User: The target is a DUF433 domain-containing protein: MDTSIEKQHVVKTPSTCGGKARIAGHRIRVQDIVLWNEEGRSPEEIVGEFPQLSLADVHAALAYYFDHRDEIDAEIRADAEL

The starting antibody Fv, numbered sequentially along each chain: VH: QVQLQESGPGLVKPSETLSLTCTVSGFSVSSYAWHWVRQAPGKGLEWLGVIYKRGKTRYNTPFTSRLTISVDTSKNQFSLKLSSVTAADTAVYYCARNDDGTLDHWGQGTLVTVSS VL: EIVLTQSPDFQSVTPKEKVTITCRASQSINDLLHWYQQKPDQSPKLLIKHADELESGIPSRFSGSGSGTDFTLTINSLEAEDAATYYCQQIRSLPKTFGQGTKLEIK

The two are predicted to dock like this:
Amino acid sequence: MDTSIEKQHVVKTPSTCGGKARIAGHRIRVQDIVLWNEEGRSPEEIVGEFPQLSLADVHAALAYYFDHRDEIDAEIRADAEL
Amino acid sequence: QVQLQESGPGLVKPSETLSLTCTVSGFSVSSYAWHWVRQAPGKGLEWLGVIYKRGKTRYNTPFTSRLTISVDTSKNQFSLKLSSVTAADTAVYYCARNDDGTLDHWGQGTLVTVSS
Amino acid sequence: EIVLTQSPDFQSVTPKEKVTITCRASQSINDLLHWYQQKPDQSPKLLIKHADELESGIPSRFSGSGSGTDFTLTINSLEAEDAATYYCQQIRSLPKTFGQGTKLEIK
């Protein structure tokens, strides 16, 4: 019997960040972490800039991205086209 | 209380290397990321680069071939070297602490003049 | 590279007035924008983080707003010590960039 234990890092709240996927308790979106990581910043470097984030938060955002690529890639493209 | 202080020569000859040190008090240099920012006389702020806790660096594009940022944990300092300077590198140079994505503590700044 | 364009470049202002400074990003940066104040012959000082969060110790007459591409710094009742140059900074993407600055003078 499988028990889910990896829920609480990534949330959506209609009134926060336009309802986009973000880290629970923070105004940092999943897409922000994805972009920083693609620029070559490691999870440890990201936490070094935002020490209120945990490494678990950052890794959960990356995991969410790999499960929801179409969603997050579309958000990144929409920001870049402005 | 965190304090940052830049030190180094105020005059550098063209084509030589500009070398500055930021001395950190109140916190370990290995606990934060650290930035260099400069300001040419009468001009705005220009981000130069950052060094992260584990020593990786990121530099602003025009400086990638000339800029080196490093840390000396034994002296609780981080430093900047900018090679092949010209008059365009004359500026006030600031060191700053990165916390929460912001530059929340800045040094006093040191003017470096590039002149024969 | 993300360009930040501030408006106005310069403004002469009267004490007690409301002052508004804008910063426009060349692409969306969410709320990943900070404001700094630089008084003459001083180092920059952090005023507002994440577009709208007032830094500890900053007077409540300062406020920030905006997200995406359009951001505003407001001083609700200007005081003489607010004469300074104000810079926005984006941290969404490397290289990190500053706006060109907005200089406020009293008169």
């Amino acid at each position: 019997m499988d028990t889910s234990i990896e829920k609480q890092h990534v949330v959506k709240t209609p009134s926060t960040c336009g309802g986009k996927a973000r880290i629970a308790g923070h105004r940092i979106r999943v897409q922000d972490i994805v972009l920083w990581n693609e620029e070559g910043r490691s999870p440890e470097e990201i936490v070094g800039e935002f020490p209120q984030l945990s490494l678990a938060d950052v890794h959960a955002a990356l995991a969410y991205y790999f499960d929801h690529r179409d969603e997050i890639d579309a958000e990144i493209r929409a920001d870049a086209e402005l | 209380q965190v304090q940052l202080q830049e030190s180094g020569p105020g005059l550098v000859k063209p084509s030589e290397t500009l070398s500055l040190t930021c001395t950190v008090s109140g916190f370990s240099v290995s606990s934060y990321a650290w930035h260099w920012v400069r300001q040419a006389p009468g001009k705005g702020l220009e981000w130069l680069g950052v060094i992260y806790k584990r020593g990786k660096t990121r530099y602003n594009t025009p400086f990638t071939s000339r800029l080196t940022i490093s840390v000396d944990t034994s002296k609780n300092q981080f430093s900047l070297k900018l090679s092949s300077v010209t008059a365009a590198d004359t500026a006030v140079y600031y060191c700053a602490r990165n916390d929460d994505g912001t530059l929340d503590h800045w040094g006093q700044g040191t003017l470096v003049t590039v002149s024969s | 590279e993300i360009v930040l364009t501030q408006s106005p470049d310069f403004q002469s202002v009267t004490p007690k007035e409301k002052v508004t400074i804008t910063c426009r990003a060349s692409q969306s940066i969410n709320d990943l924008l900070h404001w700094y104040q630089q008084k003459p012959d001083q180092s920059p000082k952090l005023l507002i983080k994440h577009a709208d969060e007032l830094e500890s110790g900053i007077p409540s007459r300062f406020s920030g707003s905006g997200s995406g591409t359009d951001f505003t710094l407001t001083i609700n009742s200007l005081e003489a010590e607010d004469a300074a140059t104000y810079y926005c900074q984006q941290i969404r993407s490397l290289p990190k960039t500053f706006g060109q600055g907005t200089k406020l003078e009293i008169k």

All structures and changes in binding here are predictions, not measurements.

What's the verdict on heavy D100N?

Expert: Unfavourable, with weaker predicted binding. In CDR-H3, heavy Asp100 hydrogen-bonds to target Gln52 and, backbone to backbone, to target Glu49. Asparagine rests against Gln52 but makes neither bond, which probably explains the loss. The starting design remains the baseline.

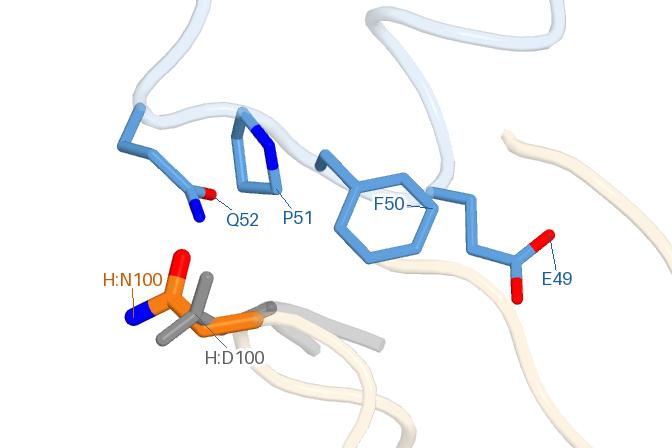
Heavy D100N, with the old side chain in gray, the new one in orange, and target Glu49, Phe50, Pro51 and Gln52 in blue. Each close-up shows one of several predicted models, with close polar atoms joined by dashes; only those that persist from model to model count as bonds in the text.

User: How does the heavy K53T mutant stack up against the baseline?

Expert: Roughly level in predicted binding, so it is not kept. Heavy Lys53 in CDR-H2 only grazes target Gly48, and threonine finds no lasting contact, so little changes at the interface.

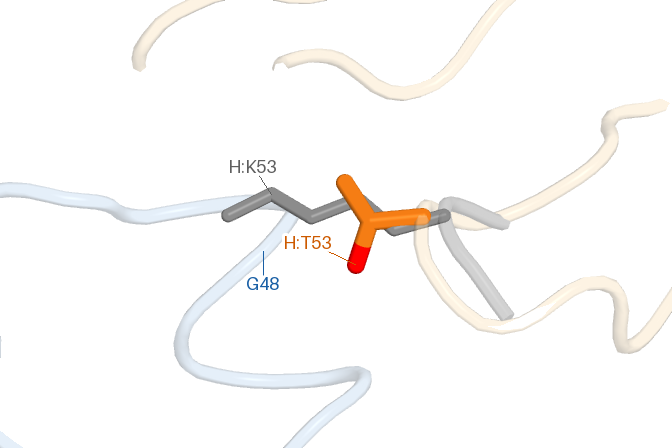
Heavy K53T, shown with target Gly48.

User: With light D31N and light K96R together, would you call the result a stronger or weaker binder?

Expert: Neither; predicted binding is comparable, and the baseline stands. In CDR-L1, light Asn31 lies against target Arg27, giving up the aspartate's salt bridge, while light His50 gains a backbone hydrogen bond with that arginine. In CDR-L3, light Arg96 preserves the lysine's salt bridge to target Glu49 and avoids the like charge of target Arg41. Gains and losses may cancel.

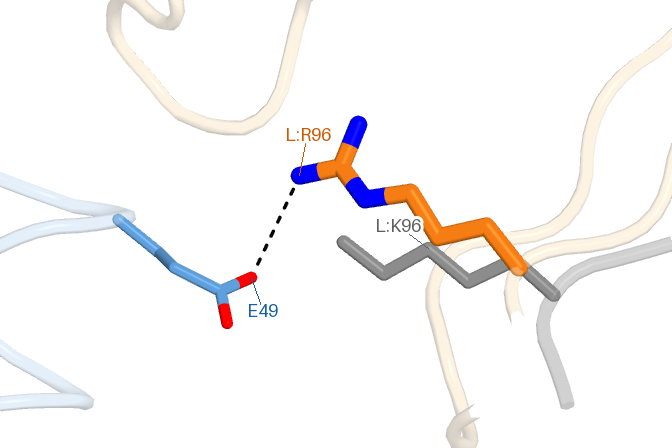
Light K96R, shown with target Glu49.

User: What's the verdict on light D31H?

Expert: Favourable: predicted binding improves, and this becomes the baseline. Light His31 replaces the salt bridge to target Arg27 with a hydrogen bond and packing. Light Asn30 and His50 also gain backbone-mediated hydrogen bonds with Arg27. Histidine's flat, polar ring can both lie against an arginine and bond to it, which may suit this site better than charge alone.

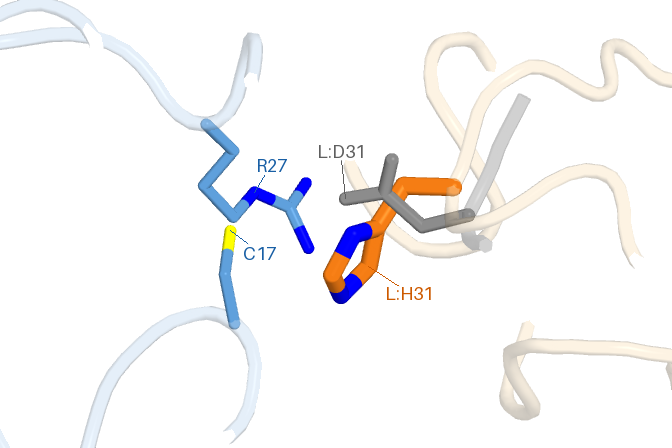
Light D31H, shown with target Cys17 and Arg27.

User: How does light S28Y with light L32R compare with the baseline?

Expert: Behind it in predicted binding. Both sit in CDR-L1. Light Ser28 touches target Asp79; tyrosine hydrogen-bonds to it and reaches target Ala80. Light Leu32 lies against target Asp32 and Trp36; arginine keeps the Trp36 contact, forms a salt bridge to Asp32 and bonds to the target Arg27 backbone. However, light Asn30 and His31 lose their hydrogen bonds to Arg27, and Asn30 leaves target Arg29. That disruption may outweigh the gains, though neither mutation can be singled out.

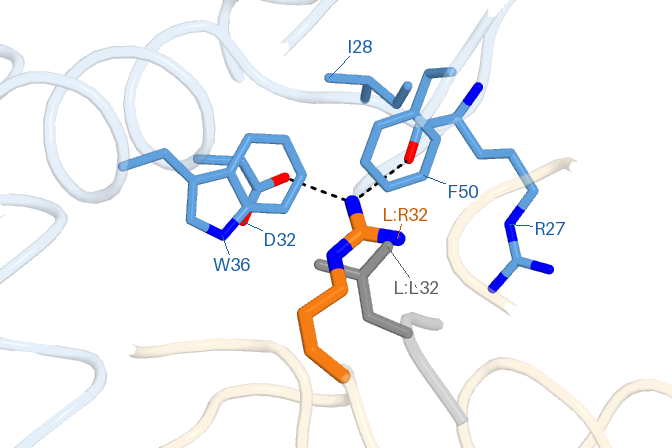
Light L32R, shown with target Arg27, Ile28, Asp32, Trp36 and Phe50.

User: Would heavy N98R make a stronger or weaker binder?

Expert: Weaker, by prediction. Heavy Asn98 in CDR-H3 fits against target Glu49 and hydrogen-bonds to its backbone. Arginine hardly meets Glu49, and the salt bridge from heavy Arg54 to target Glu44 disappears too. The long side chain seems to fit poorly despite its complementary charge.

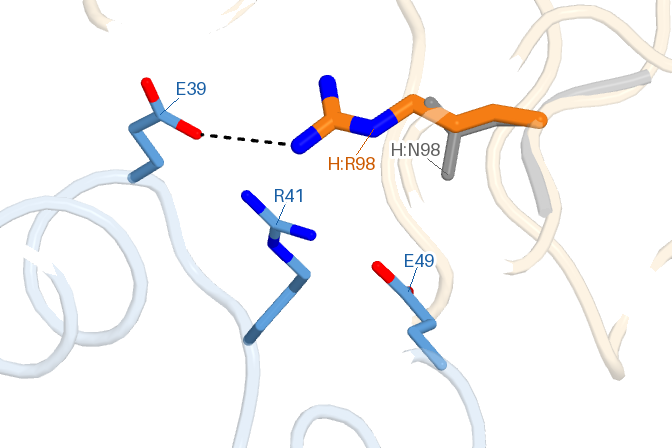
Heavy N98R, with the old binder overlaid on the new pose, shown with target Glu39, Arg41 and Glu49.

User: What's the verdict on light N30L?

Expert: Very unfavourable, with far weaker predicted binding. Light Asn30 in CDR-L1 bonds to the target Arg27 backbone and leans on target Arg29. Leucine's side chain cannot hydrogen-bond and instead meets target Asp79. Light Ser28 loses its packing there, and light His31 loses its bond to Arg27. Despite new contacts elsewhere, the loop appears to need this small polar anchor.

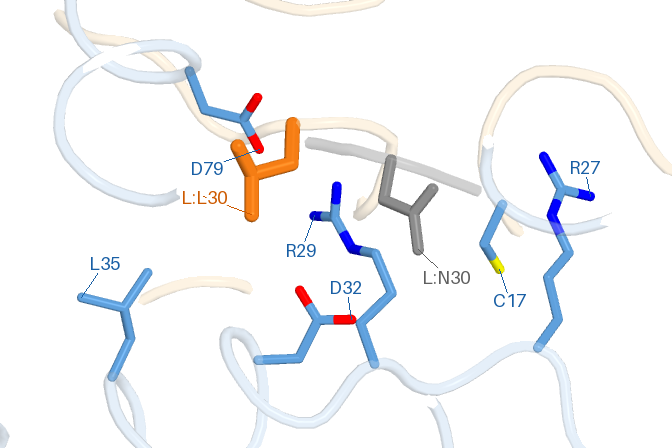
Light N30L, shown with target Cys17, Arg27, Arg29, Asp32, Leu35 and Asp79.

User: How does heavy K56R with light H50F stack up?

Expert: Behind the baseline in modelled binding. In CDR-H2, heavy Arg56 adds a salt bridge to the lysine's contact with target Glu45. In CDR-L2, light Phe50 meets the target's own Phe50, but the histidine's backbone hydrogen bond with target Arg27 goes, as do the bonds from light Asn30 and His31. Loosening around Arg27 is a plausible cause, though the mutations are not separated.

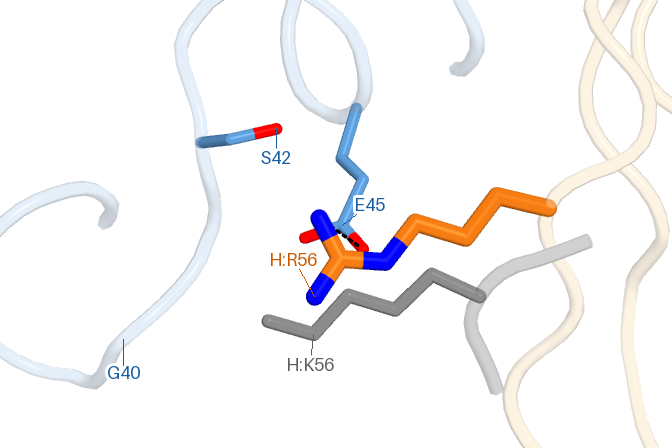
Heavy K56R, shown with target Gly40, Ser42 and Glu45.

User: If light D52P were made, would binding be stronger or weaker?

Expert: It is predicted to be weaker. Light Asp52 in CDR-L2 forms a salt bridge with target Arg27. Uncharged proline only brushes that arginine, and light His31 loses its hydrogen bond to it. Both the missing charge and proline's constrained backbone could contribute.

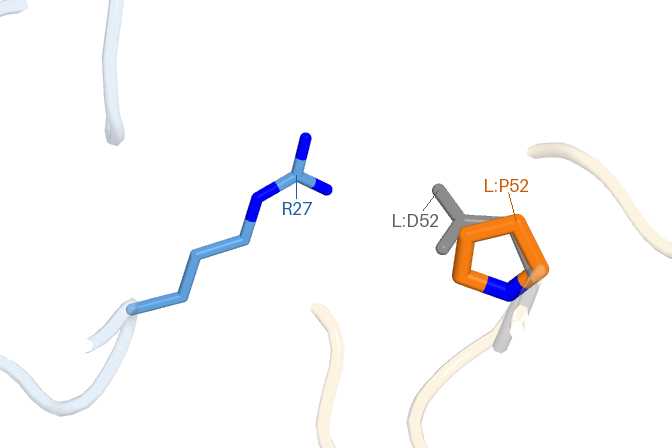
Light D52P, shown with target Arg27.

User: What's the verdict on heavy A33Q?

Expert: Neutral. Predicted binding is about the same, so the baseline stays. Heavy Ala33 in CDR-H1 scarcely reaches target Gly48. Glutamine bonds to the target Glu45 backbone and settles against target Glu49, but heavy Tyr52 loses its bond and packing with Glu49. It looks like an even trade.

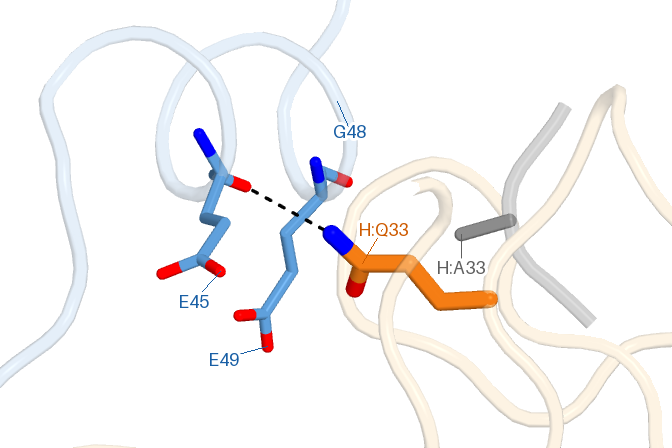
Heavy A33Q, shown with target Glu45, Gly48 and Glu49.

User: Where does light L94V stand against the baseline?

Expert: Behind it in computed binding. Light Leu94 in CDR-L3 makes a backbone hydrogen bond with target Glu39 and presses against target Arg41. Valine retains only a faint contact with Glu39. Being shorter and branched nearer the backbone, it probably cannot fill the same space.

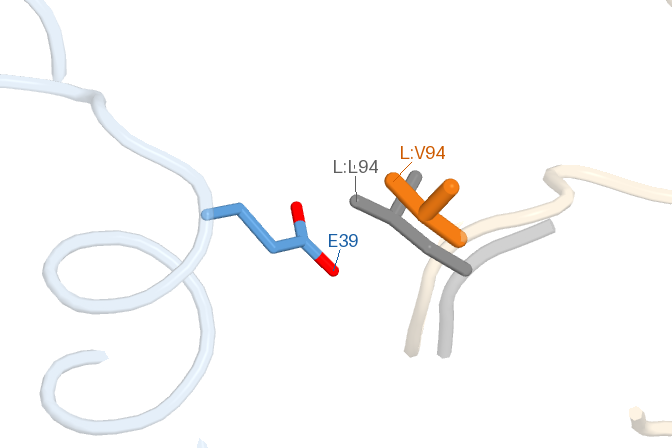
Light L94V, with the old binder overlaid on the new pose, shown with target Glu39.

User: Would heavy R58L with light K96R give a stronger or weaker binder?

Expert: Stronger, by prediction, and both join light D31H in the baseline. Heavy Arg58 in CDR-H2 bonds to the target Gly40 backbone and pairs with target Glu45; leucine instead rests against target Arg41. Light Arg96 keeps the salt bridge to target Glu49 and stays near Arg41, while light His31 shifts its hydrogen bond to the target Arg27 backbone. Nonpolar packing and less positive charge near Arg41 may help, but neither mutation appears alone, so the credit belongs to the pair.

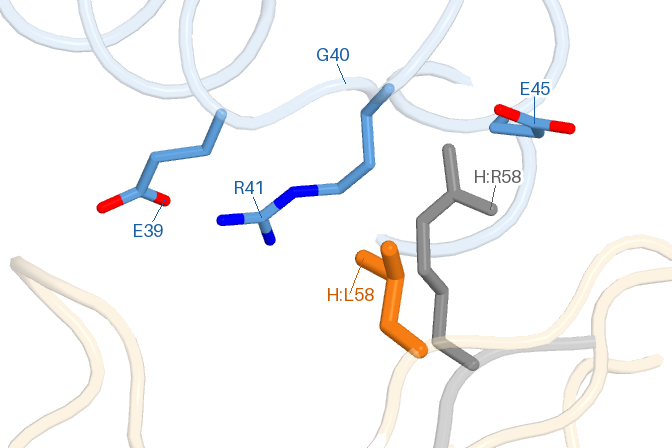
Heavy R58L, shown with target Glu39, Gly40, Arg41 and Glu45.

User: What's the verdict on heavy D100E?

Expert: Unfavourable: predicted binding weakens. Heavy Asp100 has its backbone bond to target Glu49 and here lies against target Gln52. Glutamate merely skims that stretch, although light Asn30 gains a bond to target Asp32. Since asparagine also falls short, this position seems to need both aspartate's length and its charge.

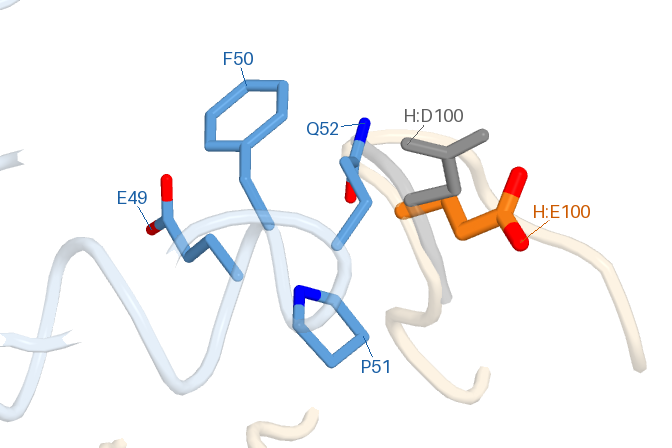
Heavy D100E, shown with target Glu49, Phe50, Pro51 and Gln52.

User: How does light S28F stack up against the baseline?

Expert: Behind it in predicted binding. Phenylalanine keeps the serine's backbone bond and packing with target Asp79 and adds contact with target Arg29. The contacts do not explain the decline.

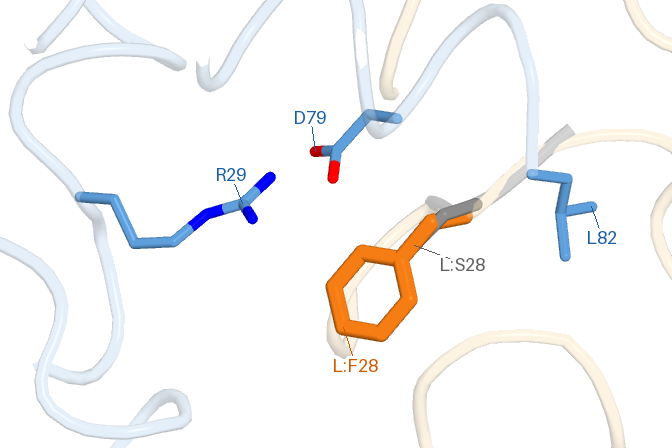
Light S28F, shown with target Arg29, Asp79 and Leu82.

User: Would you call heavy K53G a stronger or weaker binder?

Expert: Stronger in the predictions, and it becomes the baseline. Glycine gives up the lysine's glancing contact with target Gly48, while neighbouring heavy Tyr52 switches from packing against target Arg41 to hydrogen-bonding with it. Threonine here is neutral on an earlier baseline, so removing the charge is probably not enough. Glycine's backbone freedom may let CDR-H2 settle differently.

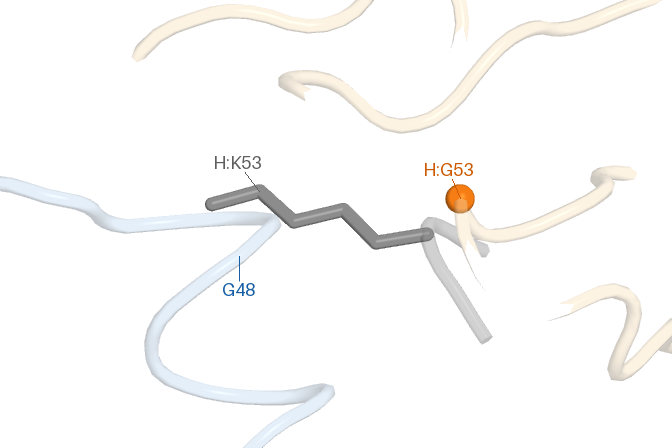
Heavy K53G, shown with target Gly48.

User: What's the verdict on light L32V with light R96Q?

Expert: Strongly unfavourable, with much weaker predicted binding. Light Val32 loses the leucine's packing against target Asp32 and only just reaches target Trp36. Light Gln96 removes the like charge beside target Arg41 but forfeits the salt bridge to target Glu49, and heavy Asn98 loses its bond to the Glu49 backbone. Either mutation, or both, could account for the drop.

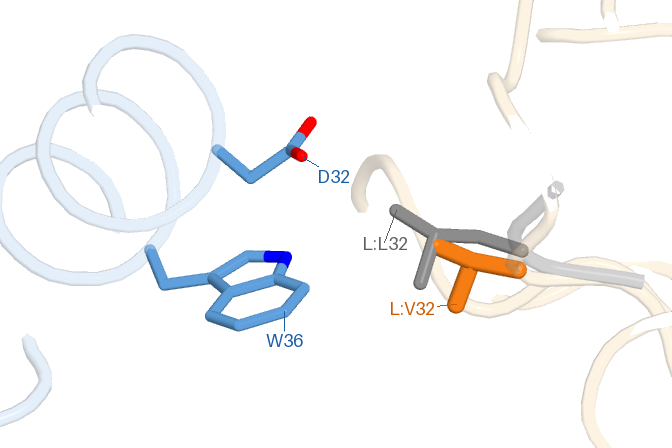
Light L32V, shown with target Asp32 and Trp36.

User: Which design comes out best overall?

Expert: The one carrying heavy K53G and R58L with light D31H and K96R. It is predicted to bind far better than the start, and its interface is modelled with confidence.

Its sequence: VH: QVQLQESGPGLVKPSETLSLTCTVSGFSVSSYAWHWVRQAPGKGLEWLGVIYGRGKTLYNTPFTSRLTISVDTSKNQFSLKLSSVTAADTAVYYCARNDDGTLDHWGQGTLVTVSS VL: EIVLTQSPDFQSVTPKEKVTITCRASQSINHLLHWYQQKPDQSPKLLIKHADELESGIPSRFSGSGSGTDFTLTINSLEAEDAATYYCQQIRSLPRTFGQGTKLEIK

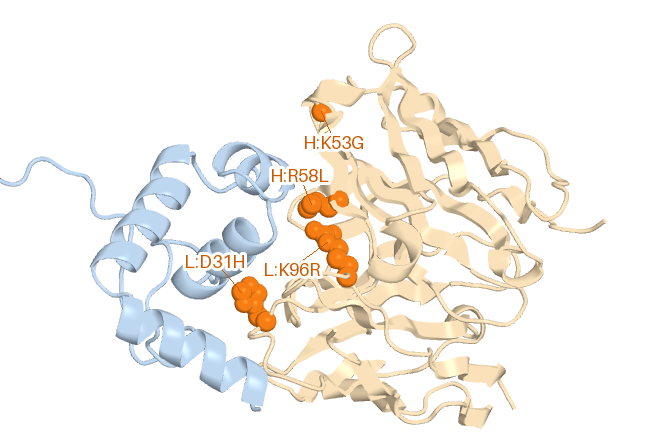
The whole final complex, with the target in pale blue, the binder in pale orange and the side chains that differ from the start as orange spheres.

User: What does this target want from a binder?

Expert: The predictions favour a polar network around target Arg27: asparagine at light 30, histidines at light 31 and 50, and acids at light 52 and 53. Target Glu49 is the other hub, held by a positive side chain at light 96 and hydrogen bonds from heavy Tyr52, Asn98, Asp100 and Gly101.

Around these, they favour leucine at light 32 against target Trp36 and at light 94 against target Arg41, heavy Leu58 together with light Arg96, and glycine at heavy 53. Light Ile91 covers target Phe50, and light Arg92 pairs with target Asp32 and Asp79.

They argue against aromatic bulk at light 28, leucine at light 30, proline at light 52, arginine at heavy 98, shortening the light-chain contact leucines, and even conservative changes to heavy Asp100. Extra contacts tend not to pay when they cost the hydrogen bonds around target Arg27 or Glu49.